The target is a DUF4936 family protein from Massilia: MFDLYVYYKVRDENADALEMYLRIMQAEVGAATGVYGEIRHRPESKDGLRTWMEIYPGAGEGFEAALKAAVQEAGILPLIEDARHAEVFVEPEPCA

The starting binder is an antibody Fv: VH: EVKLVESGGGLVKPGGSLKLSCAASGFDIEGKRMSWVRQTPEKRLEWVVSISLMDKAYYLDSVKGRFTVSRDNARNILYLQMTSLRSEDTAMYFCARFTRNNVEDDPDANVWGAGTSVTVSS VL: DVLMTQTPLSLPVSLGDQASISCRSSQTLSYSGGYSFLDWFLQKPGQSPKLLIYKTSDRASGVPDRFSGSGSGTDFTLKISRVEAEDLGVYYCFQMGITSFTFGGGTKLEIK

Predicted complex (target, then binder):
């Protein structure tokens, strides 16, 4: 079990359309996998670009493949500037 | 060319079974939302079932437990197994793909087959 | 489940007329940014349904600008500014939920 963080740059003019489709995509992923995503972005943009973050807490095996398929199905890639950057986090090992 | 072709319809008595097939060409159905939609003799359109992410399926309440959607990704075929058929299941059954974001560069957004006819009659 | 109610059931027109079709949902279809997911399909005689409008007001590729969609919340309208013969058929509104989808009852656009 791990937390998945996905970030990328978004042009300001694409922000409203992206949020709409992204929230629907996350709802569909949640219904299929039980993992309900969250969305954050930085408070300020620079040169018309803003960093967005998707957060998927408690993901399991197969989640990244499911998310990749859902992203393609949602058609959101044209609304972001570059590639999606994914980072995996786990709980630290407990002390004995 | 993107195309959906249904088959397997026919005349069947109440309580009977049929299995519909939808052959897709021009795109792969794996991982994509695919749906069955029916049109009654009164020309009402009724969504029947969709299969989506991880083959999760969602059914119209009146068919739940009687109909089962599945797909064979290697053959690119969508199926609808119908059992315990009732007269109100009489309809033209369409295989359909539609998406929320219908951008021009997605050639498989919003594709319907021509349908296959199912008649449930004593 | 979301119920979709269309009016009128039959809409007789002369060619060149304006036409207006209403669709009401039993639940709000509004989402963030003020957008609502409400689609319109046209089924011409002997054909499968074809998408005209998605996301309430966005025209599908190849759809003439005489078709316009509007509305929010629970009330939606499809307008045709000048009806042409190729526009005749049955119009359906449609909503895509997460676990269920619903069509309206249909509106037949026909010549007086």
């Amino acid at each position: 079990m791990f937390d998945l963080y996905v970030y990328y740059k978004v042009r300001d003019e694409n922000a409203d359309a992206l949020e709409m489709y992204l929230r629907i995509m996350q709802a569909e992923v949640g219904a299929a996998t039980g993992v309900y995503g969250e969305i954050r972005h930085r408070p300020e943009s620079k040169d018309g670009l803003r960093t967005w973050m998707e957060i998927y807490p408690g993901a399991g095996e197969g989640f990244e493949a499911a998310l990749k398929a859902a992203v393609q199905e949602a058609g959101i890639l044209p609304l972001i500037e570059d590639a999606r950057h994914a980072e995996v986090f786990v709980e630290p090992e407990p002390c004995a | 060319e993107v195309k959906l072709v249904e088959s397997g319809g026919g005349l069947v008595k109440p309580g009977g079974s049929l299995k519909l097939s939808c052959a897709a060409s021009g795109f792969d159905i794996e991982g994509k939302r695919m749906s069955w939609v029916r049109q009654t003799p009164e020309k009402r359109l009724e969504w029947v079932v969709s299969i989506s992410l991880m083959d999760k399926a969602y059914y119209l309440d009146s068919v739940k437990g009687r109909f089962t959607v599945s797909r064979d990704n290697a053959r690119n075929i969508l199926y609808l197994q119908m059992t315990s058929l009732r007269s109100e299941d009489t309809a033209m059954y369409f295989c359909a793909r539609f998406t929320r974001n219908n951008v021009e560069d997605d050639p498989d957004a919003n594709v319907w087959g021509a349908g296959t006819s199912v008649t449930v009659s004593s | 489940d979301v119920l979709m109610t269309q009016t009128p059931l039959s809409l007789p027109v002369s060619l060149g007329d304006q036409a207006s079709i209403s669709c009401r949902s039993s639940q709000t279809l509004s989402y963030s940014g003020g957008y609502s997911f409400l689609d319109w399909f046209l089924q011409k005689p002997g054909q499968s349904p074809k998408l005209l409008i998605y996301k309430t007001s966005d025209r599908a590729s190849g759809v003439p600008d005489r078709f316009s969609g509007s509305g929010s919340g629970t009330d939606f309208t499809l307008k045709i500014s000048r009806v042409e013969a190729e526009d005749l058929g049955v119009y359906y509104c449609f909503q895509m939920g997460i676990t269920s989808f619903t069509f309206g009852g249909g509106t037949k656009l026909e010549i007086k």

The site is mostly helical. It offers a hydrophobic patch at Met20, Tyr21 and Ile24, two acidic residues, Glu28 and Glu73, and an alanine-rich surface that includes Ala32, Ala66, Ala69 and Ala70. Target residues have no prefix, while H: and L: mark the binder's heavy and light chains, each numbered sequentially. At the start, H:Arg33, H:Arg97 and H:Arg100 form salt bridges to the glutamates, light-chain residues cover the hydrophobic patch, and CDR-H2 meets the alanines.

All structures here are computed, so every effect on binding is a prediction rather than a measurement. Each design is compared with its parent, the best design up to that point.

Is binding to the target lower or higher after H:K32E, L:S32G and L:F37H? Much lower, by prediction. In the parent, L:Phe37 rests against Met20, Tyr21 and Ile24, while H:Lys32 only grazes Glu73 and L:Ser32 grazes Glu19 and Met20. The variant cannot be placed reliably on the target. A more polar ring may suit the hydrophobic patch poorly, and a new glutamate could repel Glu73, but the three effects cannot be separated. The parent stays.

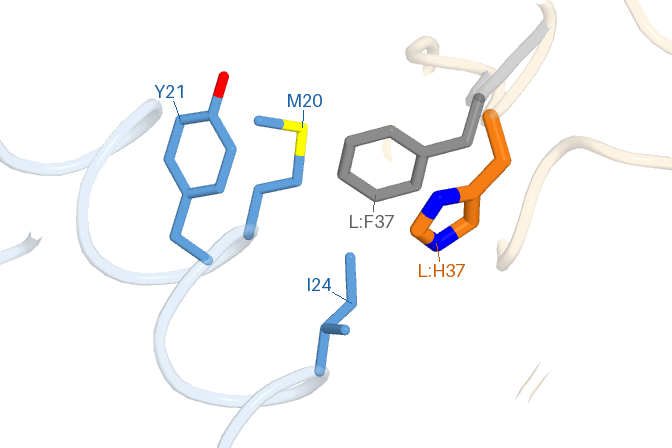
L:F37H is overlaid on the parent's pose near Met20, Tyr21 and Ile24, with the old side chain gray, the new one orange and target residues blue. Here and below, any dashes link polar atoms that lie close in one sampled model; the text goes by what most predictions agree on, which may be fewer bonds.

Could H:K32R weaken the interaction with the target? Yes, it is predicted to weaken it greatly. Arginine keeps the positive charge of this CDR-H1 lysine, yet the design has no dependable bound structure. The lysine's marginal contact with Glu73 does not explain so large an effect, though charge alone appears insufficient here. Lysine is retained.

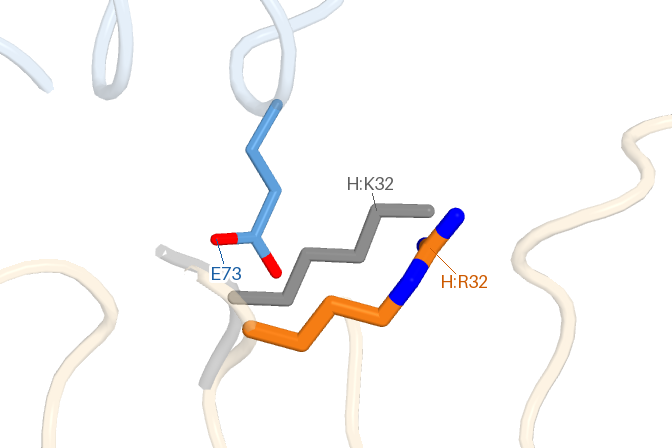
H:K32R is shown beside the target's Glu73.

How does the design with H:N101G and L:Y31P fare against the target compared with the parent? It fares better in the prediction. H:Asn101, in CDR-H3, lies against Tyr21 and hydrogen-bonds to it and to the Gly75 backbone; glycine merely brushes Tyr21, Glu73 and Ala74. L:Tyr31 has no lasting contact, and proline just reaches Ile24. Elsewhere, H:Met54 gains Val29 and Ala32, and H:Leu53 trades Ala32 for Glu73. A resettling of the loops may outweigh the lost hydrogen bonds, but neither replacement can take the credit alone. Both are carried forward.

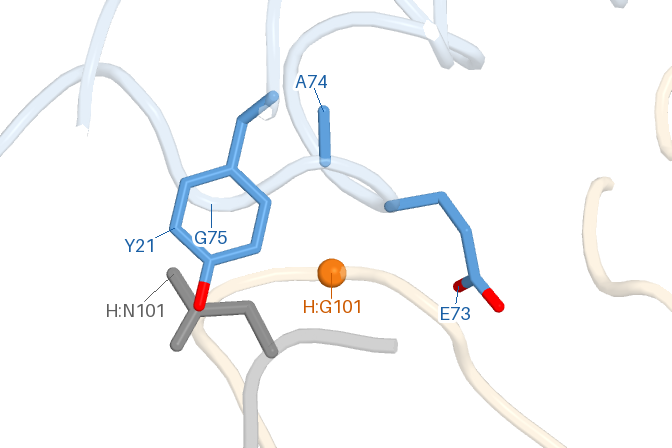
H:N101G is shown with the target's Tyr21, Glu73, Ala74 and Gly75.

Would the design with H:N102Q and L:I98L bind less well than the parent? Yes, it is expected to bind far less well. H:Asn102 sits against Tyr21 and Gly75 and hydrogen-bonds to the backbones of Ala74 and Gly75, while L:Ile98 meets Ala27 and Glu28. No trustworthy complex emerges for the variant. A longer amide or a shifted branch point could spoil a close fit, although either or both may be responsible. Neither is kept.

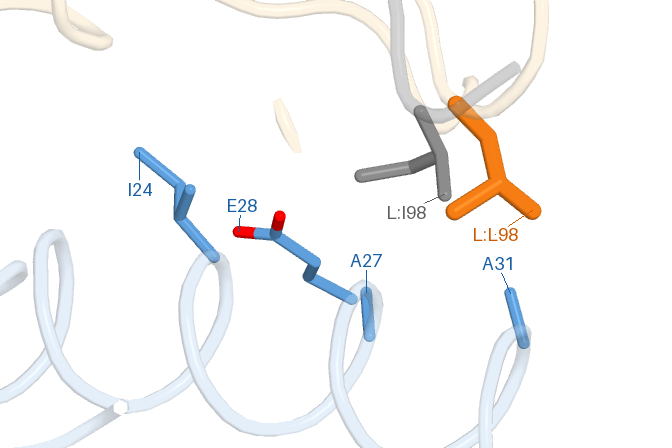
L:I98L is overlaid on the parent's pose near the target's Ile24, Ala27, Glu28 and Ala31.

Is binding lower or higher after H:Y58Q? Predicted binding is far lower. This CDR-H2 tyrosine only skims Ala31 and Ala32, yet with glutamine the binder's placement becomes uncertain. Such light contacts do not account for the loss; perhaps the ring supports the neighboring loops. Tyrosine stays.

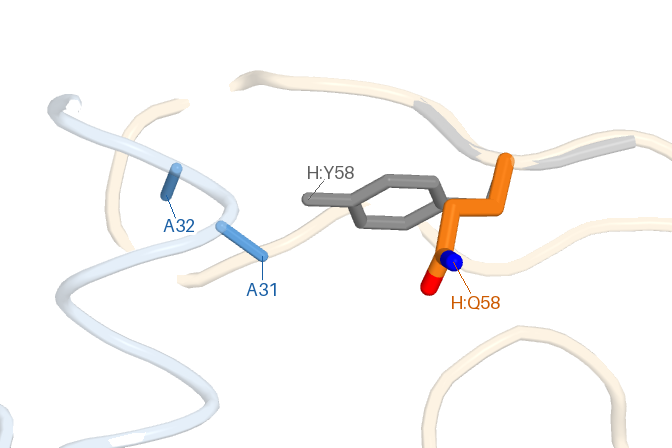
H:Y58Q is overlaid on the parent's pose beside the target's Ala31 and Ala32.

Could H:F98Y with L:Y35F weaken the interaction? Yes, the modeled interaction is much weaker. One ring gains a hydroxyl and the other loses one. In the parent, H:Phe98 hardly reaches Glu73 and L:Tyr35 has no persistent target contact, while the variant gives no reliable complex to inspect. The contacts leave this result unexplained, and both replacements are dropped.

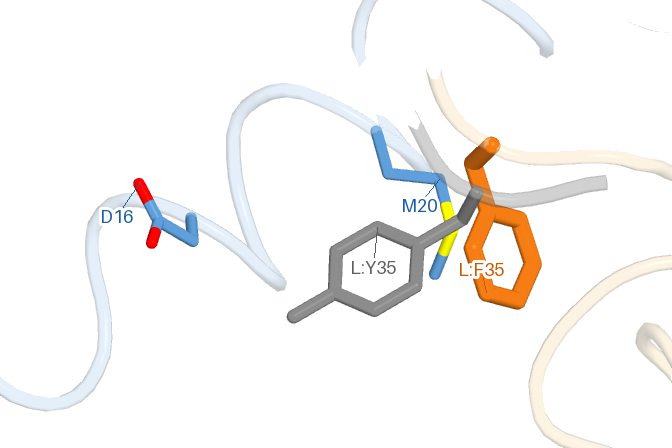
L:Y35F is overlaid on the parent's pose near the target's Asp16 and Met20.

How does the H:N102P design compare with the parent? It is predicted to fare better. Proline preserves the asparagine's packing against Tyr21 and Gly75 but gives up the hydrogen bonds to Ala74 and Gly75. Meanwhile, L:Tyr35 comes to rest on Arg23, Ile24 and Ala27. Because proline restricts the backbone, it may hold CDR-H3 in a shape that fits the site, which the flexible glutamine tried earlier would not enforce. This design becomes the parent.

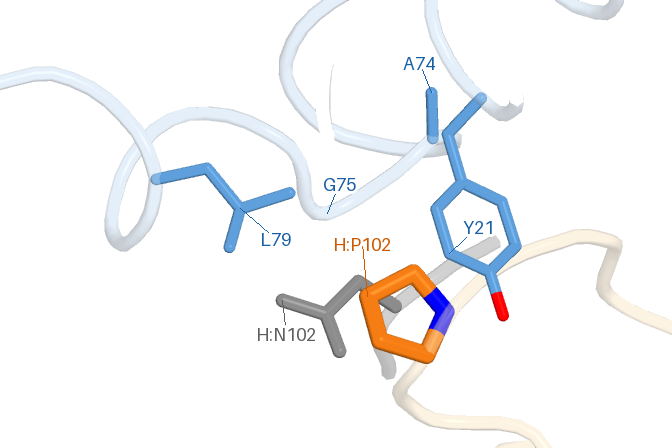
H:N102P is shown with the target's Tyr21, Ala74, Gly75 and Leu79.

Would the design with H:L53A and H:V103P bind less well than the parent? No, it is expected to bind better. H:Leu53 contacts Ala70 and Glu73, whereas the smaller alanine contacts Ala69 and Glu73. Neither valine nor proline at H:103 touches the target consistently. H:Arg33 gains a backbone hydrogen bond to Glu73, H:Met54 reaches Ala70 and H:Arg100 packs against Glu28, although H:Lys56 loses its hydrogen bond to the Ala31 backbone. Less bulk in CDR-H2, a stiffer CDR-H3 or both may allow closer seating. Both replacements are kept.

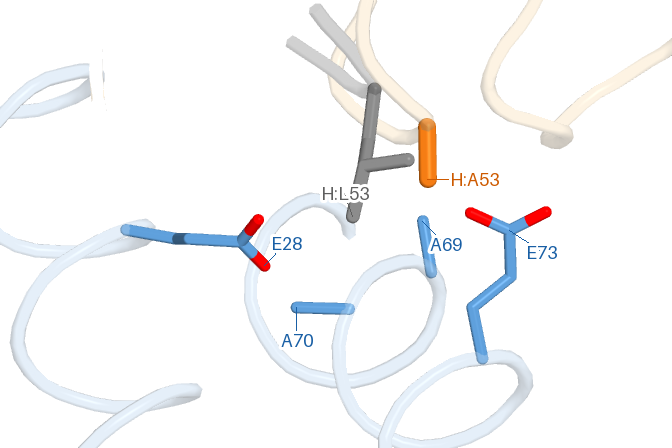
H:L53A is shown with the target's Glu28, Ala69, Ala70 and Glu73.

Is binding lower or higher after H:F98L and L:P31Y? Neither; it is predicted to be essentially the same. Position H:98 has no stable target contact before or after. The restored L:Tyr31 packs against Ile24, which the proline does not, but H:Pro102 loses its packing with Tyr21. The gain and loss may offset each other, and the parent is unchanged.

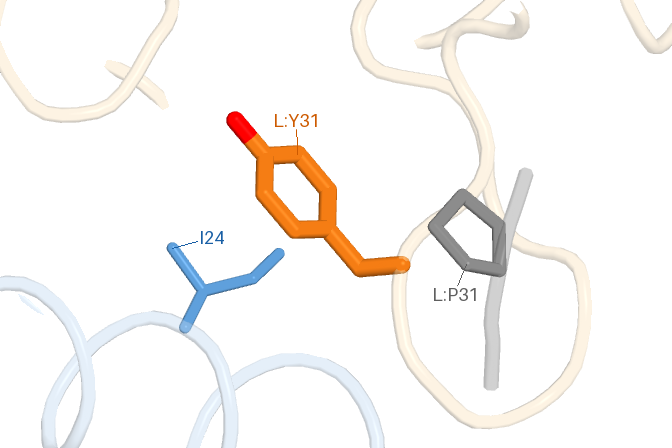
L:P31Y is shown beside the target's Ile24.

Could H:F98L and L:P31Y, now joined by H:A109L, weaken the interaction? Unlikely; they are predicted to strengthen it. H:Leu98 now grazes Glu73, while H:109 and L:31 lack consistent target contact in both parent and variant. Elsewhere, H:Gly101 gains a backbone hydrogen bond to Tyr21, H:Pro103 meets Leu79 and L:Tyr35 meets Met20, though H:Arg100 loses its packing against Glu28. Only H:A109L distinguishes this design from the preceding one, so it appears to make the difference in this combination, perhaps by shaping CDR-H3 from within the antibody. All three replacements are carried forward.

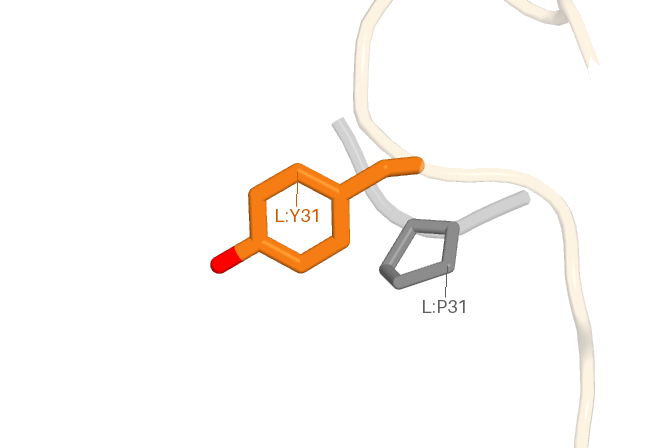
L:P31Y is shown with no target residue close enough to be drawn.

How does the L:K55L design fare compared with the parent? It fares worse in the prediction. Lysine and leucine both lie against Met20, so the contacts offer no clear reason. Lysine's long, flexible chain may fit this CDR-L2 position better than a branched one, even next to a hydrophobic partner. Lysine stays.

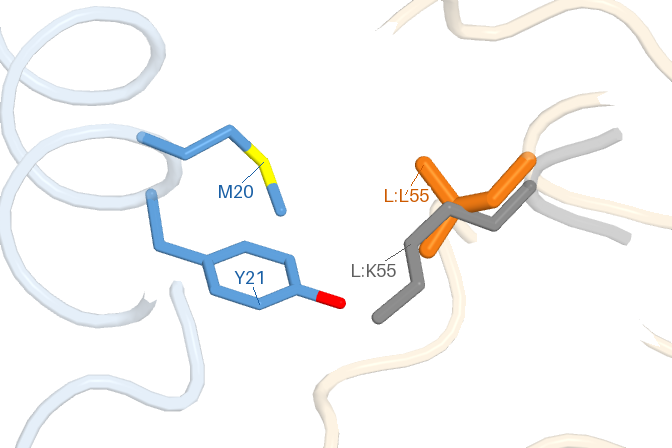
L:K55L is shown with the target's Met20 and Tyr21.

Would the H:A53G design bind less well than the parent? Yes, less well, according to the modeling. Alanine nestles against Ala69 and Glu73, but glycine makes only glancing contact with Ala69. Removing the methyl group probably leaves a gap and may loosen the loop. Alanine is retained.

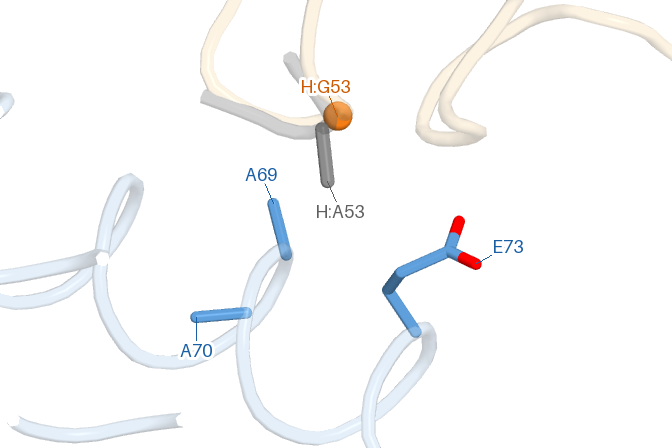
H:A53G is shown with the target's Ala69, Ala70 and Glu73.

Is binding lower or higher after H:K32H and H:R33T? Computed binding is much lower. Histidine brushes Glu73 just as lysine does. H:Arg33, however, forms salt bridges with Glu28 and Glu73 and a backbone hydrogen bond to Glu73, whereas threonine scarcely reaches Glu73. Also lost are the salt bridge from H:Arg97 to Glu73, the hydrogen bond from H:Gly101 to Tyr21 and the contact of H:Pro103 with Leu79. Losing the arginine is a plausible cause, but H:32 is itself sensitive to replacement, so the blame may be shared. The parent stands.

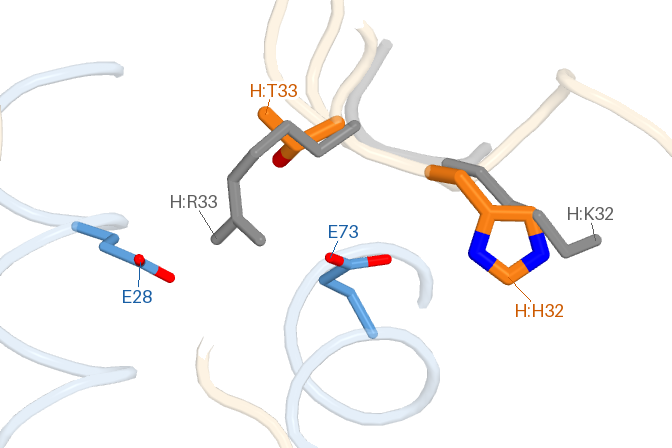
H:R33T and H:K32H are shown with the target's Glu28 and Glu73.

Could H:R100I with L:Y35N weaken the interaction? Yes, it is expected to weaken it sharply. H:Arg100 lies along Ile24 and pairs with Glu28, while L:Tyr35 covers Met20. The variant finds no convincing position on the target. Isoleucine cannot form a salt bridge and asparagine offers little nonpolar surface, so either could contribute. Both are discarded.

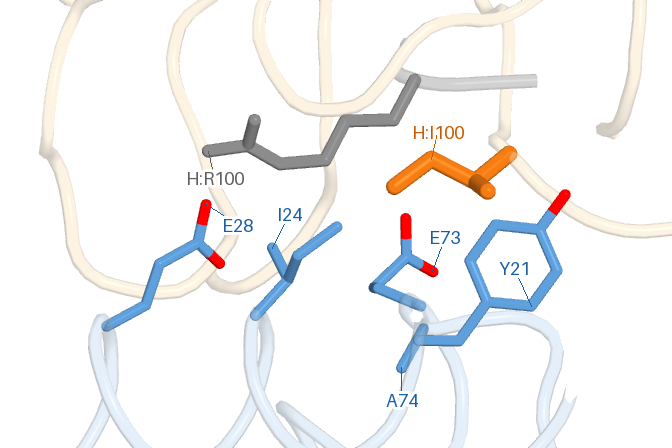
H:R100I is shown with the target's Tyr21, Ile24, Glu28, Glu73 and Ala74.

How does a design with only H:R100G fare against the target? It is predicted to fare far worse than the parent. Glycine removes the side chain that serves both Ile24 and Glu28, and no reliable complex results. Arginine probably suits this spot because it combines a nonpolar stem with a charged tip, though added loop flexibility could also matter. Arginine stays.

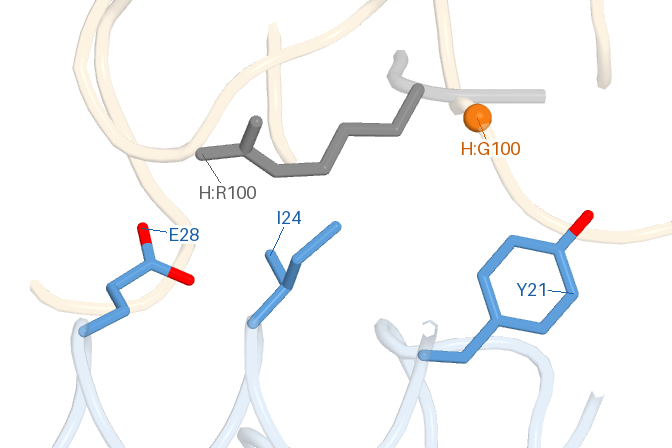
H:R100G is shown with the target's Tyr21, Ile24 and Glu28.

Would the design with H:L98V, H:P102A and L:F37L bind less well than the parent? Yes, far less well, by prediction. At L:37, leucine keeps Met20 and Ile24 but loses the phenylalanine's contact with Tyr21. H:Val98 gives up a faint contact with Glu73, and H:Ala102 skims Tyr21 and Gly75 where proline skims only Tyr21. H:Lys32 gains packing against Glu73, but H:Arg33 loses its salt bridge there and H:Pro103 leaves Leu79. Lost aromatic packing and a looser CDR-H3 are both possible causes. None of these replacements is kept.

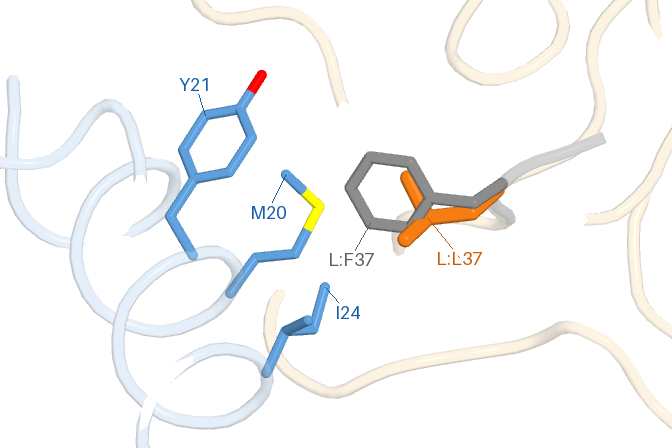
L:F37L is shown with the target's Met20, Tyr21 and Ile24.

The best design overall carries H:L53A, H:F98L, H:N101G, H:N102P, H:V103P and H:A109L, with the light chain back at its starting sequence. It is predicted to bind far better than the start, and its interface is modeled with confidence.

Its sequence is: VH: EVKLVESGGGLVKPGGSLKLSCAASGFDIEGKRMSWVRQTPEKRLEWVVSISAMDKAYYLDSVKGRFTVSRDNARNILYLQMTSLRSEDTAMYFCARLTRGPPEDDPDLNVWGAGTSVTVSS VL: DVLMTQTPLSLPVSLGDQASISCRSSQTLSYSGGYSFLDWFLQKPGQSPKLLIYKTSDRASGVPDRFSGSGSGTDFTLKISRVEAEDLGVYYCFQMGITSFTFGGGTKLEIK

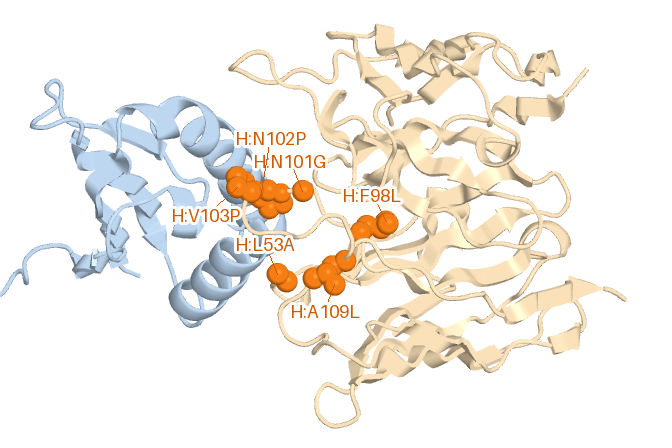
The whole final complex is shown with the target pale blue, the binder pale orange and side chains that differ from the start as orange spheres.

Against this target, the predictions favor arginines facing the acidic pair: H:Arg33 for both glutamates, H:Arg97 for Glu73 and H:Arg100 for Glu28. Over Met20, Tyr21 and Ile24, they favor keeping the aromatic L:Phe37 and L:Tyr35 along with L:Lys55, while L:Ile98 covers Ala27 and Glu28. The alanine-rich surface is met by a small side chain at H:53, flanked by H:Met54 and H:Lys56. In CDR-H3, they favor glycine followed by two prolines at H:101 to H:103, near Tyr21 and Leu79, with H:Leu109 probably helping indirectly.

The predictions argue against removing H:Arg100, trimming H:53 to glycine or putting leucine at L:55. Replacing H:Arg33 or L:Phe37 also looks risky, although that evidence comes only from combined replacements. H:Lys32 and H:Tyr58 are best left in place too, since a residue with little target contact can still matter greatly to predicted binding.